Biochemist: What surface does this nanobody cover on its target, a PadR family transcriptional regulator from Paenibacillus?

Structural biologist: A patch of loops and helices where aromatic and methionine side chains lie among acidic ones. The structures and effects on binding all come from computer modelling, not measurement.

Biochemist: Here are the sequences, each numbered consecutively, without antibody-specific numbering.

Target: MLWIDGKARVEIKILGYQYEVIEEWYDDWLTVQIIAQDQNGFQWKAISPSMMTSELKSLRDWLISVRDNQMTWKFAAFMDPEIEVSYIEEGQIELSLSHAFYPHKLIKLDQGEYEKKFIISSTKEVLQEKIEEIDEMLKKFPERCSRYNN

Starting nanobody: QVQLQESGGGLVQAGGSLRLSCAASGRTFSRYMMGWFRQAPGKEREFVAAISSLGDHTKYVDSVKGRFTISRDNSKNTVYLEMNSLKPEDTAVYYCGAVTRGYLKIDKPEDIEYWGQGTQVTVSS

What does R31T+M33I+T100N do to the nanobody?

Structural biologist: In CDR1, R31 bonds to the target's F78 backbone and E84, while M33 rests against target W25, Y26, M52 and M79. T100, in CDR3, only grazes the target. The predicted loss is large, with no reliable binding pose. Shortening both CDR1 side chains may remove important contacts, though the mutations can't be separated.

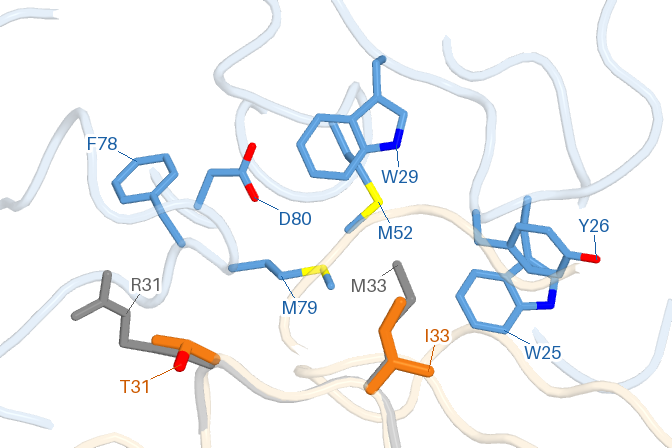
M33I and R31T overlaid on the earlier pose near target W25, Y26 and F78, with old side chains gray, new ones orange and target residues blue. Dashes in these pictures mark polar contacts in a single prediction; the text follows the consensus of the predictions, so the two can differ.

Biochemist: And M33E+S53P+R101K?

Structural biologist: M33 sits in that hydrophobic cluster, S53 in CDR2 brushes target E55 and M79, and R101 in CDR3 forms salt bridges with target D80 and E82. This mutant underperforms badly in silico, and its placement is uncertain. Burying a charge among aromatics is probably costly, and proline could distort CDR2.

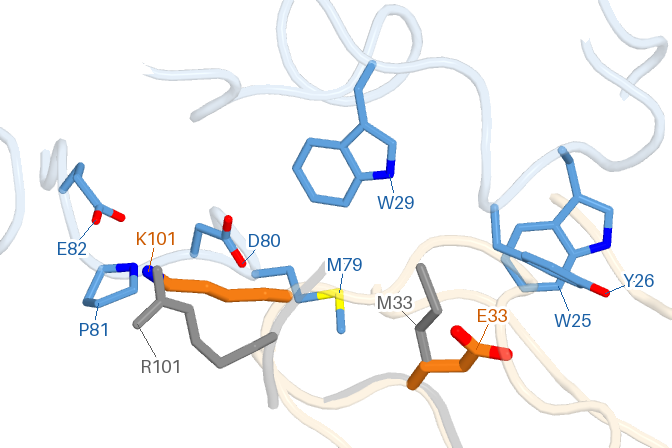
R101K and M33E overlaid on the earlier pose near target W25, Y26, D80 and E82.

Biochemist: What about H57Y+T100V?

Structural biologist: H57, in CDR2, lies against target W25 and R147; T100 is marginal. The predicted effect is strongly negative, leaving no trustworthy pose. Tyrosine may fit poorly beside W25, but valine's part is unknown.

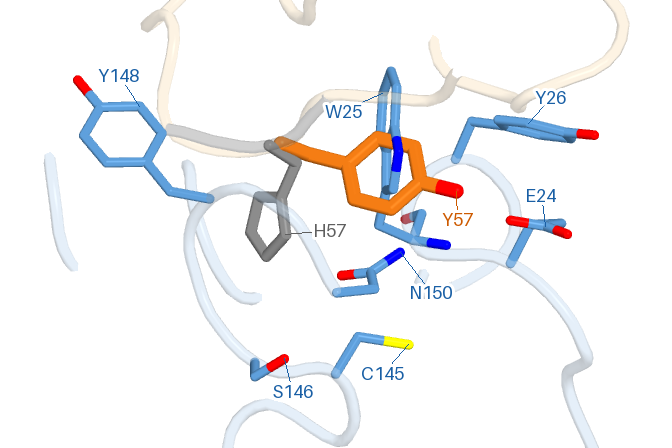
H57Y overlaid on the earlier pose near target W25, C145 and S146.

Biochemist: How does V99F+R101Y fare?

Structural biologist: V99 hardly reaches target M79, while R101 has its two salt bridges and leans on target P81. A large loss is predicted, without a settled pose. Tyrosine can't replace the charge pairing, and phenylalanine might crowd the base of CDR3.

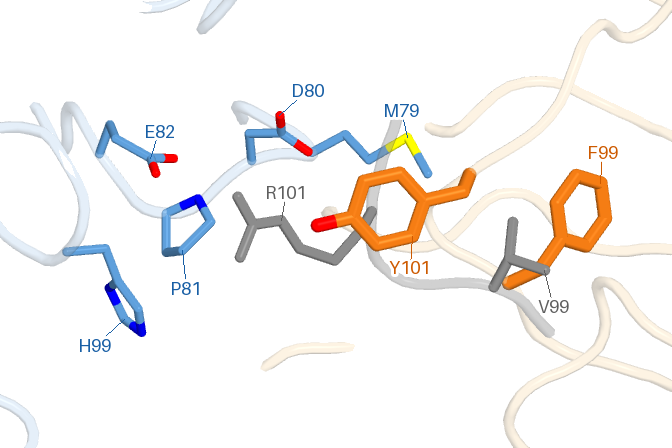
R101Y and V99F overlaid on the earlier pose near target M79, D80 and E82.

Biochemist: And G55R+R101K?

Structural biologist: G55 has no lasting target contact, and R101 pairs with target D80 and E82. The mutant heavily underperforms in silico and finds no dependable pose. Lysine keeps the charge, so arginine's shape may matter, or CDR2 may need glycine's flexibility.

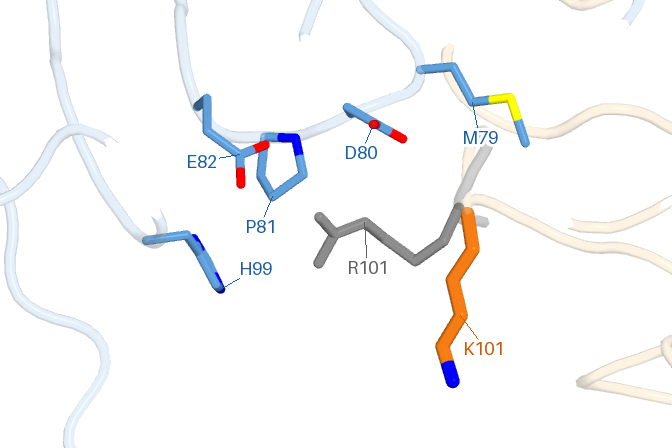
R101K overlaid on the earlier pose near target D80, P81 and E82.

Biochemist: What happens with S52R+R101L+D107E?

Structural biologist: Besides R101's salt bridges, this involves S52, against target W25, and D107, which hydrogen-bonds to target Y26. The predicted effect is sharply negative, with the pose unresolved. Leucine removes a charge and the other two add length at close contacts; any could be responsible.

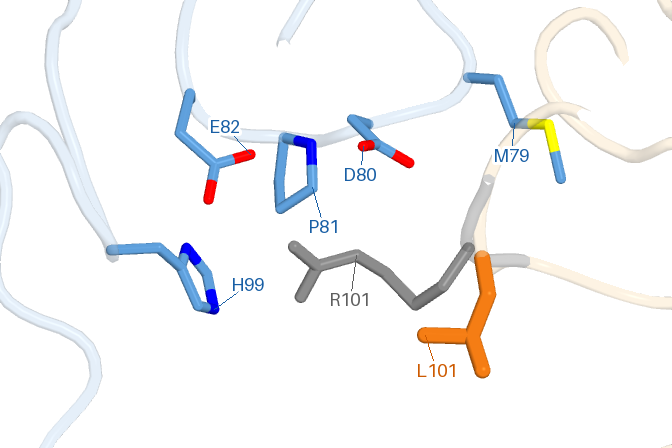
R101L overlaid on the earlier pose near target D80, P81 and E82.

Biochemist: What about T58S+I106P?

Structural biologist: T58's backbone hydrogen-bonds to target W25, and I106 rests on target Y26. This gives a predicted gain and becomes the best design so far. Both contacts persist, while the nanobody's M33 loses touch with target M52, so contacts don't explain the gain. Proline might stiffen CDR3 in a useful shape.

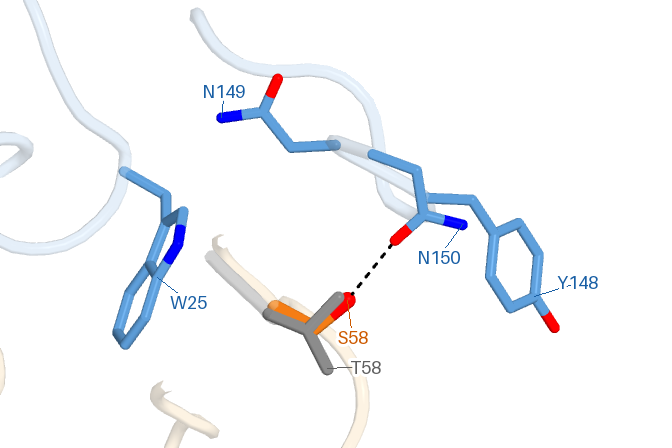
T58S near target W25, Y148, N149 and N150.

Biochemist: With those two carried forward, what does R31I+H57V do?

Structural biologist: R31 pairs with target E84. H57 now hydrogen-bonds to target E143 and the S146 backbone, besides touching W25, C145 and R147. The predicted loss is large, and no convincing pose emerges. Neither hydrophobic replacement can make those polar bonds, which is a likely cause.

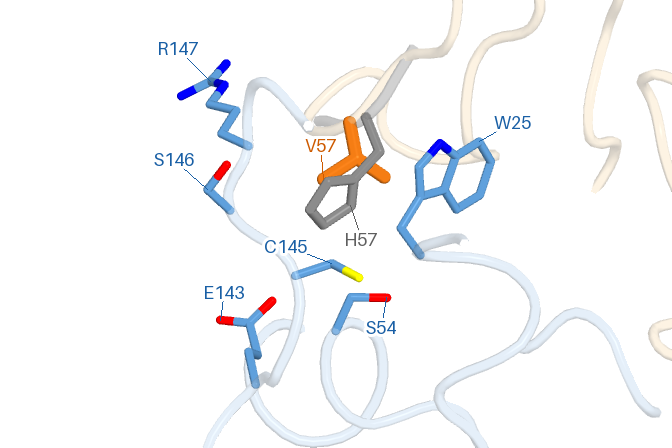
H57V near target W25, E143, S146 and R147.

Biochemist: And S30F+M33F?

Structural biologist: S30 skims target F75 and A77, while M33 contacts target W25, Y26 and M79. The mutant outperforms in silico and takes over as the best design so far. F30 settles onto F75 and A77, and F33 keeps methionine's partners while regaining target M52. Broad rings probably cover these hydrophobic patches more fully, though neither is tested alone here.

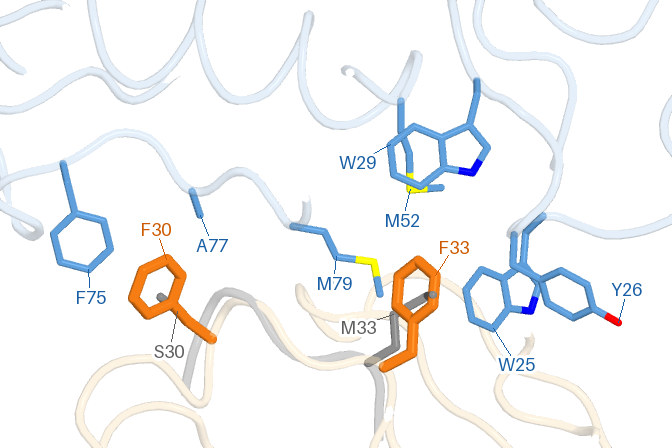
M33F and S30F near target W25, Y26, M52, F75 and A77.

Biochemist: Building on that, how does S52A+S58R+V99S do?

Structural biologist: The nanobody's S52 touches target W25, its S58 hydrogen-bonds to target W25 and the N149 backbone, and V99 grazes target M79. The predicted effect is negative. A52 and S99 keep similar contacts, but R58 trades both hydrogen bonds for packing against target Y148, possibly a poor exchange.

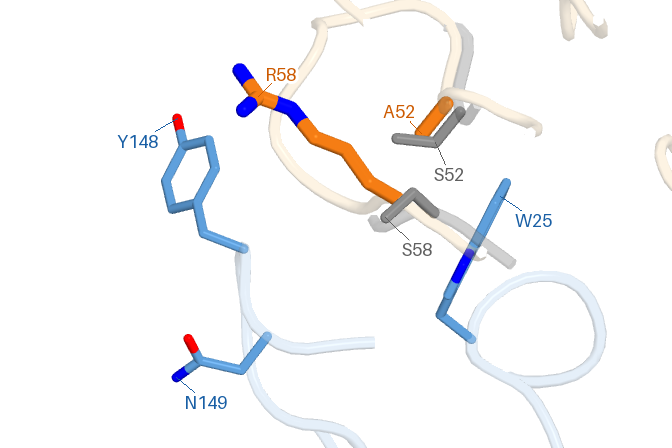
S58R and S52A near target W25, Y148 and N149.

Biochemist: What about S53N+H57K+G102R?

Structural biologist: S53 has no steady partner by now. H57 touches target W25, S146 and R147 and hydrogen-bonds to E143, while G102's backbone bonds to target D80. A predicted gain makes this the best design so far. N53 hydrogen-bonds to target E55, and K57 stays on W25 while forming a salt bridge with E143. R102 pairs with D80, lies against target W29 and P49, and bonds to the P49 backbone. Meanwhile the nanobody's R101 loses both salt bridges. All three new side chains engage acidic residues, which plausibly explains their joint benefit.

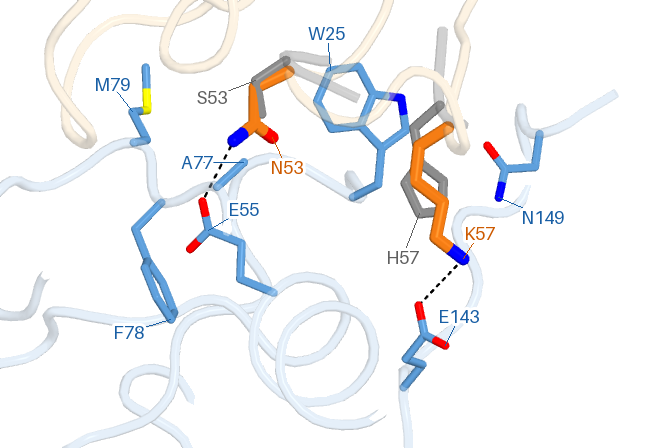
H57K and S53N near target W25, E55 and E143.

Biochemist: Keeping those three, what comes of S58F+T100N?

Structural biologist: The nanobody's S58 bonds through its backbone to target W25, and T100 just brushes target M79. The predicted effect is about neutral, so neither mutation is kept. Both contacts survive, although R102 loses some of its hold on target P49 and D80. A backbone bond can presumably tolerate different side chains, though it disappeared in the mutant carrying arginine here.

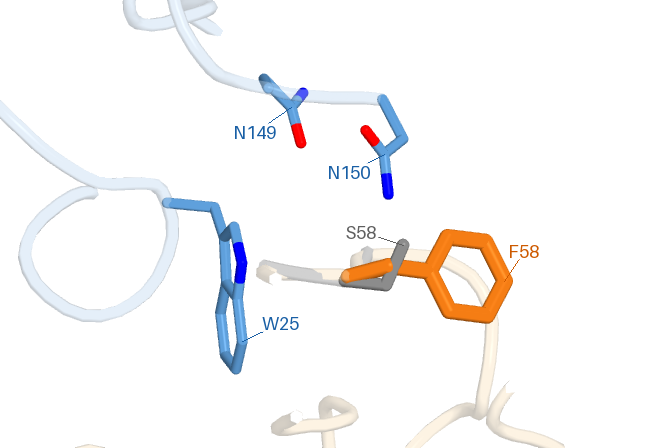
S58F near target W25, N149 and N150.

Biochemist: And S58F+T100N+K108R?

Structural biologist: The first two start from the same contacts, and K108 has no consistent target partner. Again there is essentially no predicted change, and nothing is carried forward. F58 also reaches target Y148, but R108 stays unengaged. Comparison with the previous mutant suggests that lysine versus arginine matters little at 108.

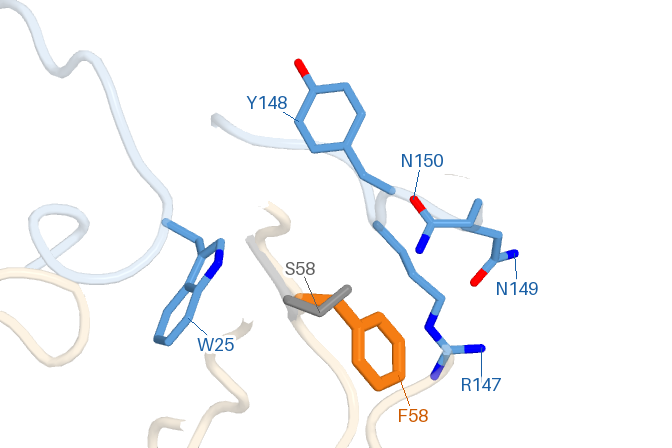
S58F near target W25, R147 and Y148.

Biochemist: How about D56N+D107L?

Structural biologist: D56 sits near target E143, a like charge, while D107 packs against and hydrogen-bonds to target Y26. The mutant underperforms severely in silico, with no credible pose. Asparagine should ease the repulsion, so I suspect the loss of D107's hydrogen bond, though that isn't isolated.

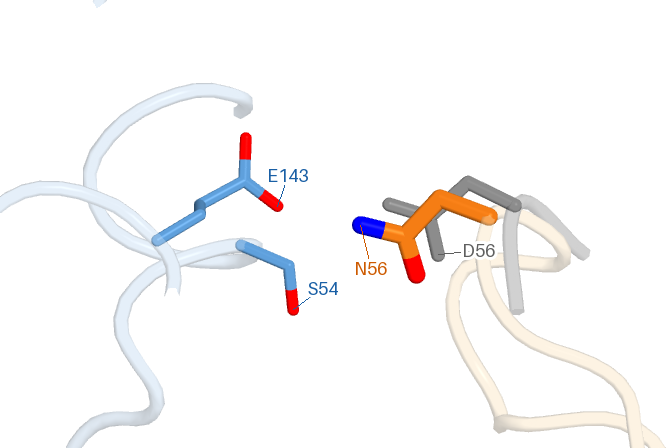
D56N overlaid on the earlier pose near target S54 and E143.

Biochemist: What does R31K+L54F+K105H do?

Structural biologist: R31 bonds to the target's F78 and M79 backbones, touches P81 and pairs with E84. The nanobody's L54 rests on target S54, E55 and S58, and K105 on target Y26. A loss is predicted. K31 keeps the salt bridge but drops both backbone bonds, while F54 adds target A77 and H105 bonds to target D27. Arginine's ability to donate several hydrogen bonds may outweigh those additions.

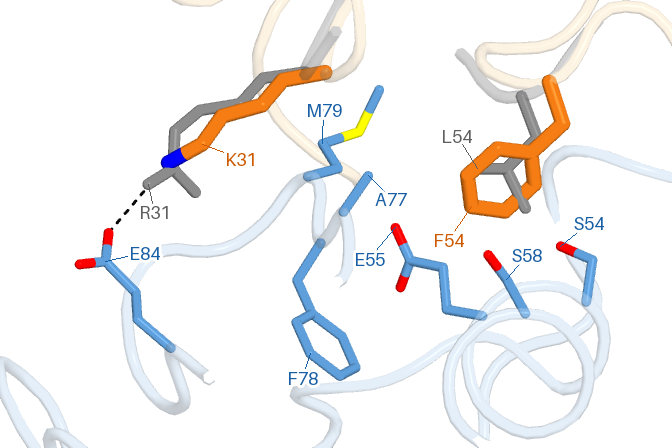
R31K and L54F near target E55, F78, M79 and E84.

Biochemist: And S52W+D107W?

Structural biologist: S52 lies against target W25, and D107 bonds to target Y26. The predicted effect is strongly negative, and the nanobody can't be placed reliably. Tryptophan is probably too bulky at one or both sites.

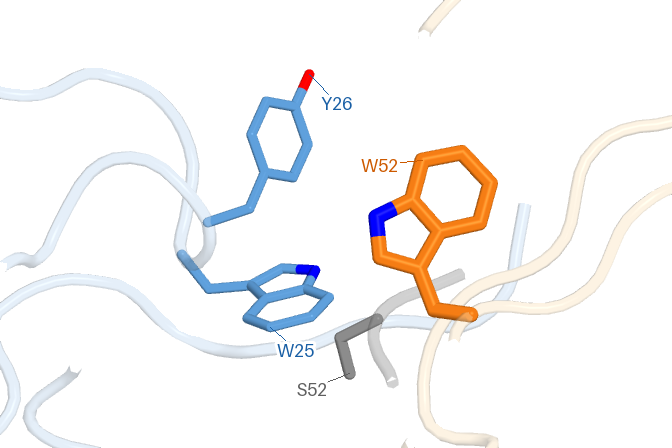
S52W near target W25 and Y26.

Biochemist: What about F30S+L54F?

Structural biologist: F30 covers target F75 and A77, and L54 meets the target helix at S54, E55 and S58. The result is a large predicted loss. S30 scarcely reaches its patch, while F54 leaves target S54 and picks up W73, A76 and F78. The earlier mutant with L54F lost less, which suggests that F30 matters, although the accompanying mutations differ.

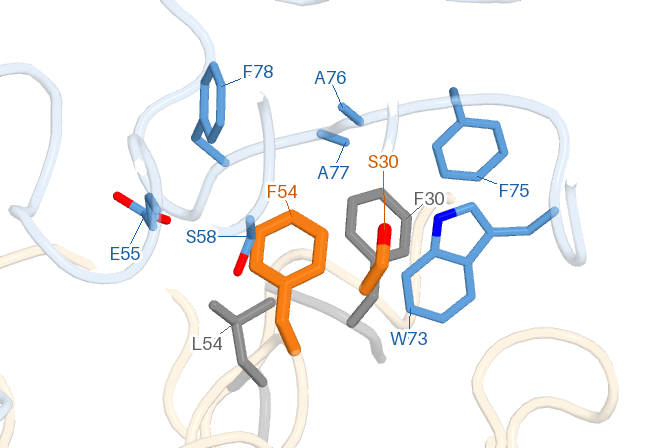
L54F and F30S near target E55, W73, F75 and A77.

Biochemist: And L54H+R101Y?

Structural biologist: L54 has those same helix contacts, and R101 now only brushes target M79. The mutant underperforms in silico. H54 bonds to the target's A77 backbone but leaves target S54, while Y101 remains marginal. Leucine may suit the helix better than a ring does. The loss is milder than with earlier R101 mutations, perhaps because R102 now handles target D80.

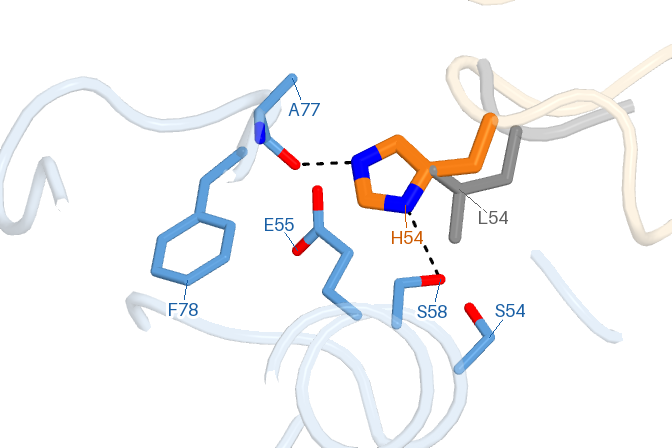
L54H near target S54, E55, S58 and A77.

Biochemist: Which design comes out best overall?

Structural biologist: The one carrying S30F+M33F+S53N+H57K+T58S+G102R+I106P. It far outperforms the start in silico, and its modelled interface is confident.

Final nanobody: QVQLQESGGGLVQAGGSLRLSCAASGRTFFRYFMGWFRQAPGKEREFVAAISNLGDKSKYVDSVKGRFTISRDNSKNTVYLEMNSLKPEDTAVYYCGAVTRRYLKPDKPEDIEYWGQGTQVTVSS

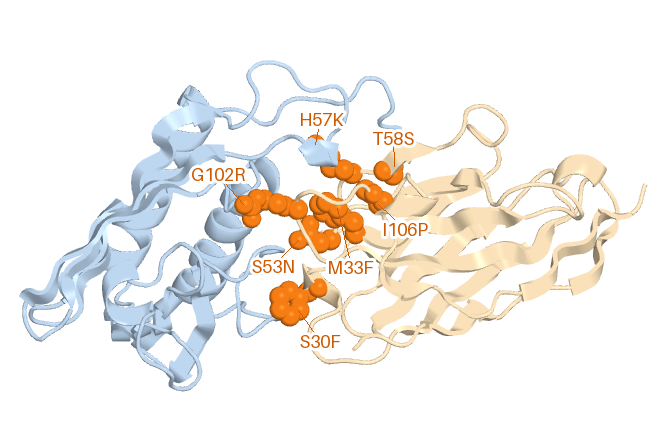
The whole final complex, with the target pale blue, the nanobody pale orange and side chains that differ from the start as orange spheres.

Biochemist: So what does this target want from a binder?

Structural biologist: The predictions favor hydrophobic cover surrounded by partners for its acidic residues, although the mutations came in groups, so individual roles are inferred. The nanobody's F33 sits against target W25, Y26, M52 and M79, F30 covers target F75 and A77, and L54 meets the target helix. Near target W25 and Y26, the predictions favor a small residue at 52, a backbone hydrogen bond from 58, proline at 106 and aspartate at 107.

Around that core, they favor arginine at 31 for target E84 and the nearby backbone, arginine at 102 for target D80, lysine at 57 for target E143, and asparagine at 53 for target E55. The nanobody's K59 keeps its pairing with target E24, though it was never varied.

The predictions disfavor mutants with bulk at 52, rings at 54, isoleucine or glutamate at 33, tyrosine or valine at 57, or replacements for F30, R31 or D107. They also favor keeping R101, especially while it supplies the salt bridges to target D80 and E82.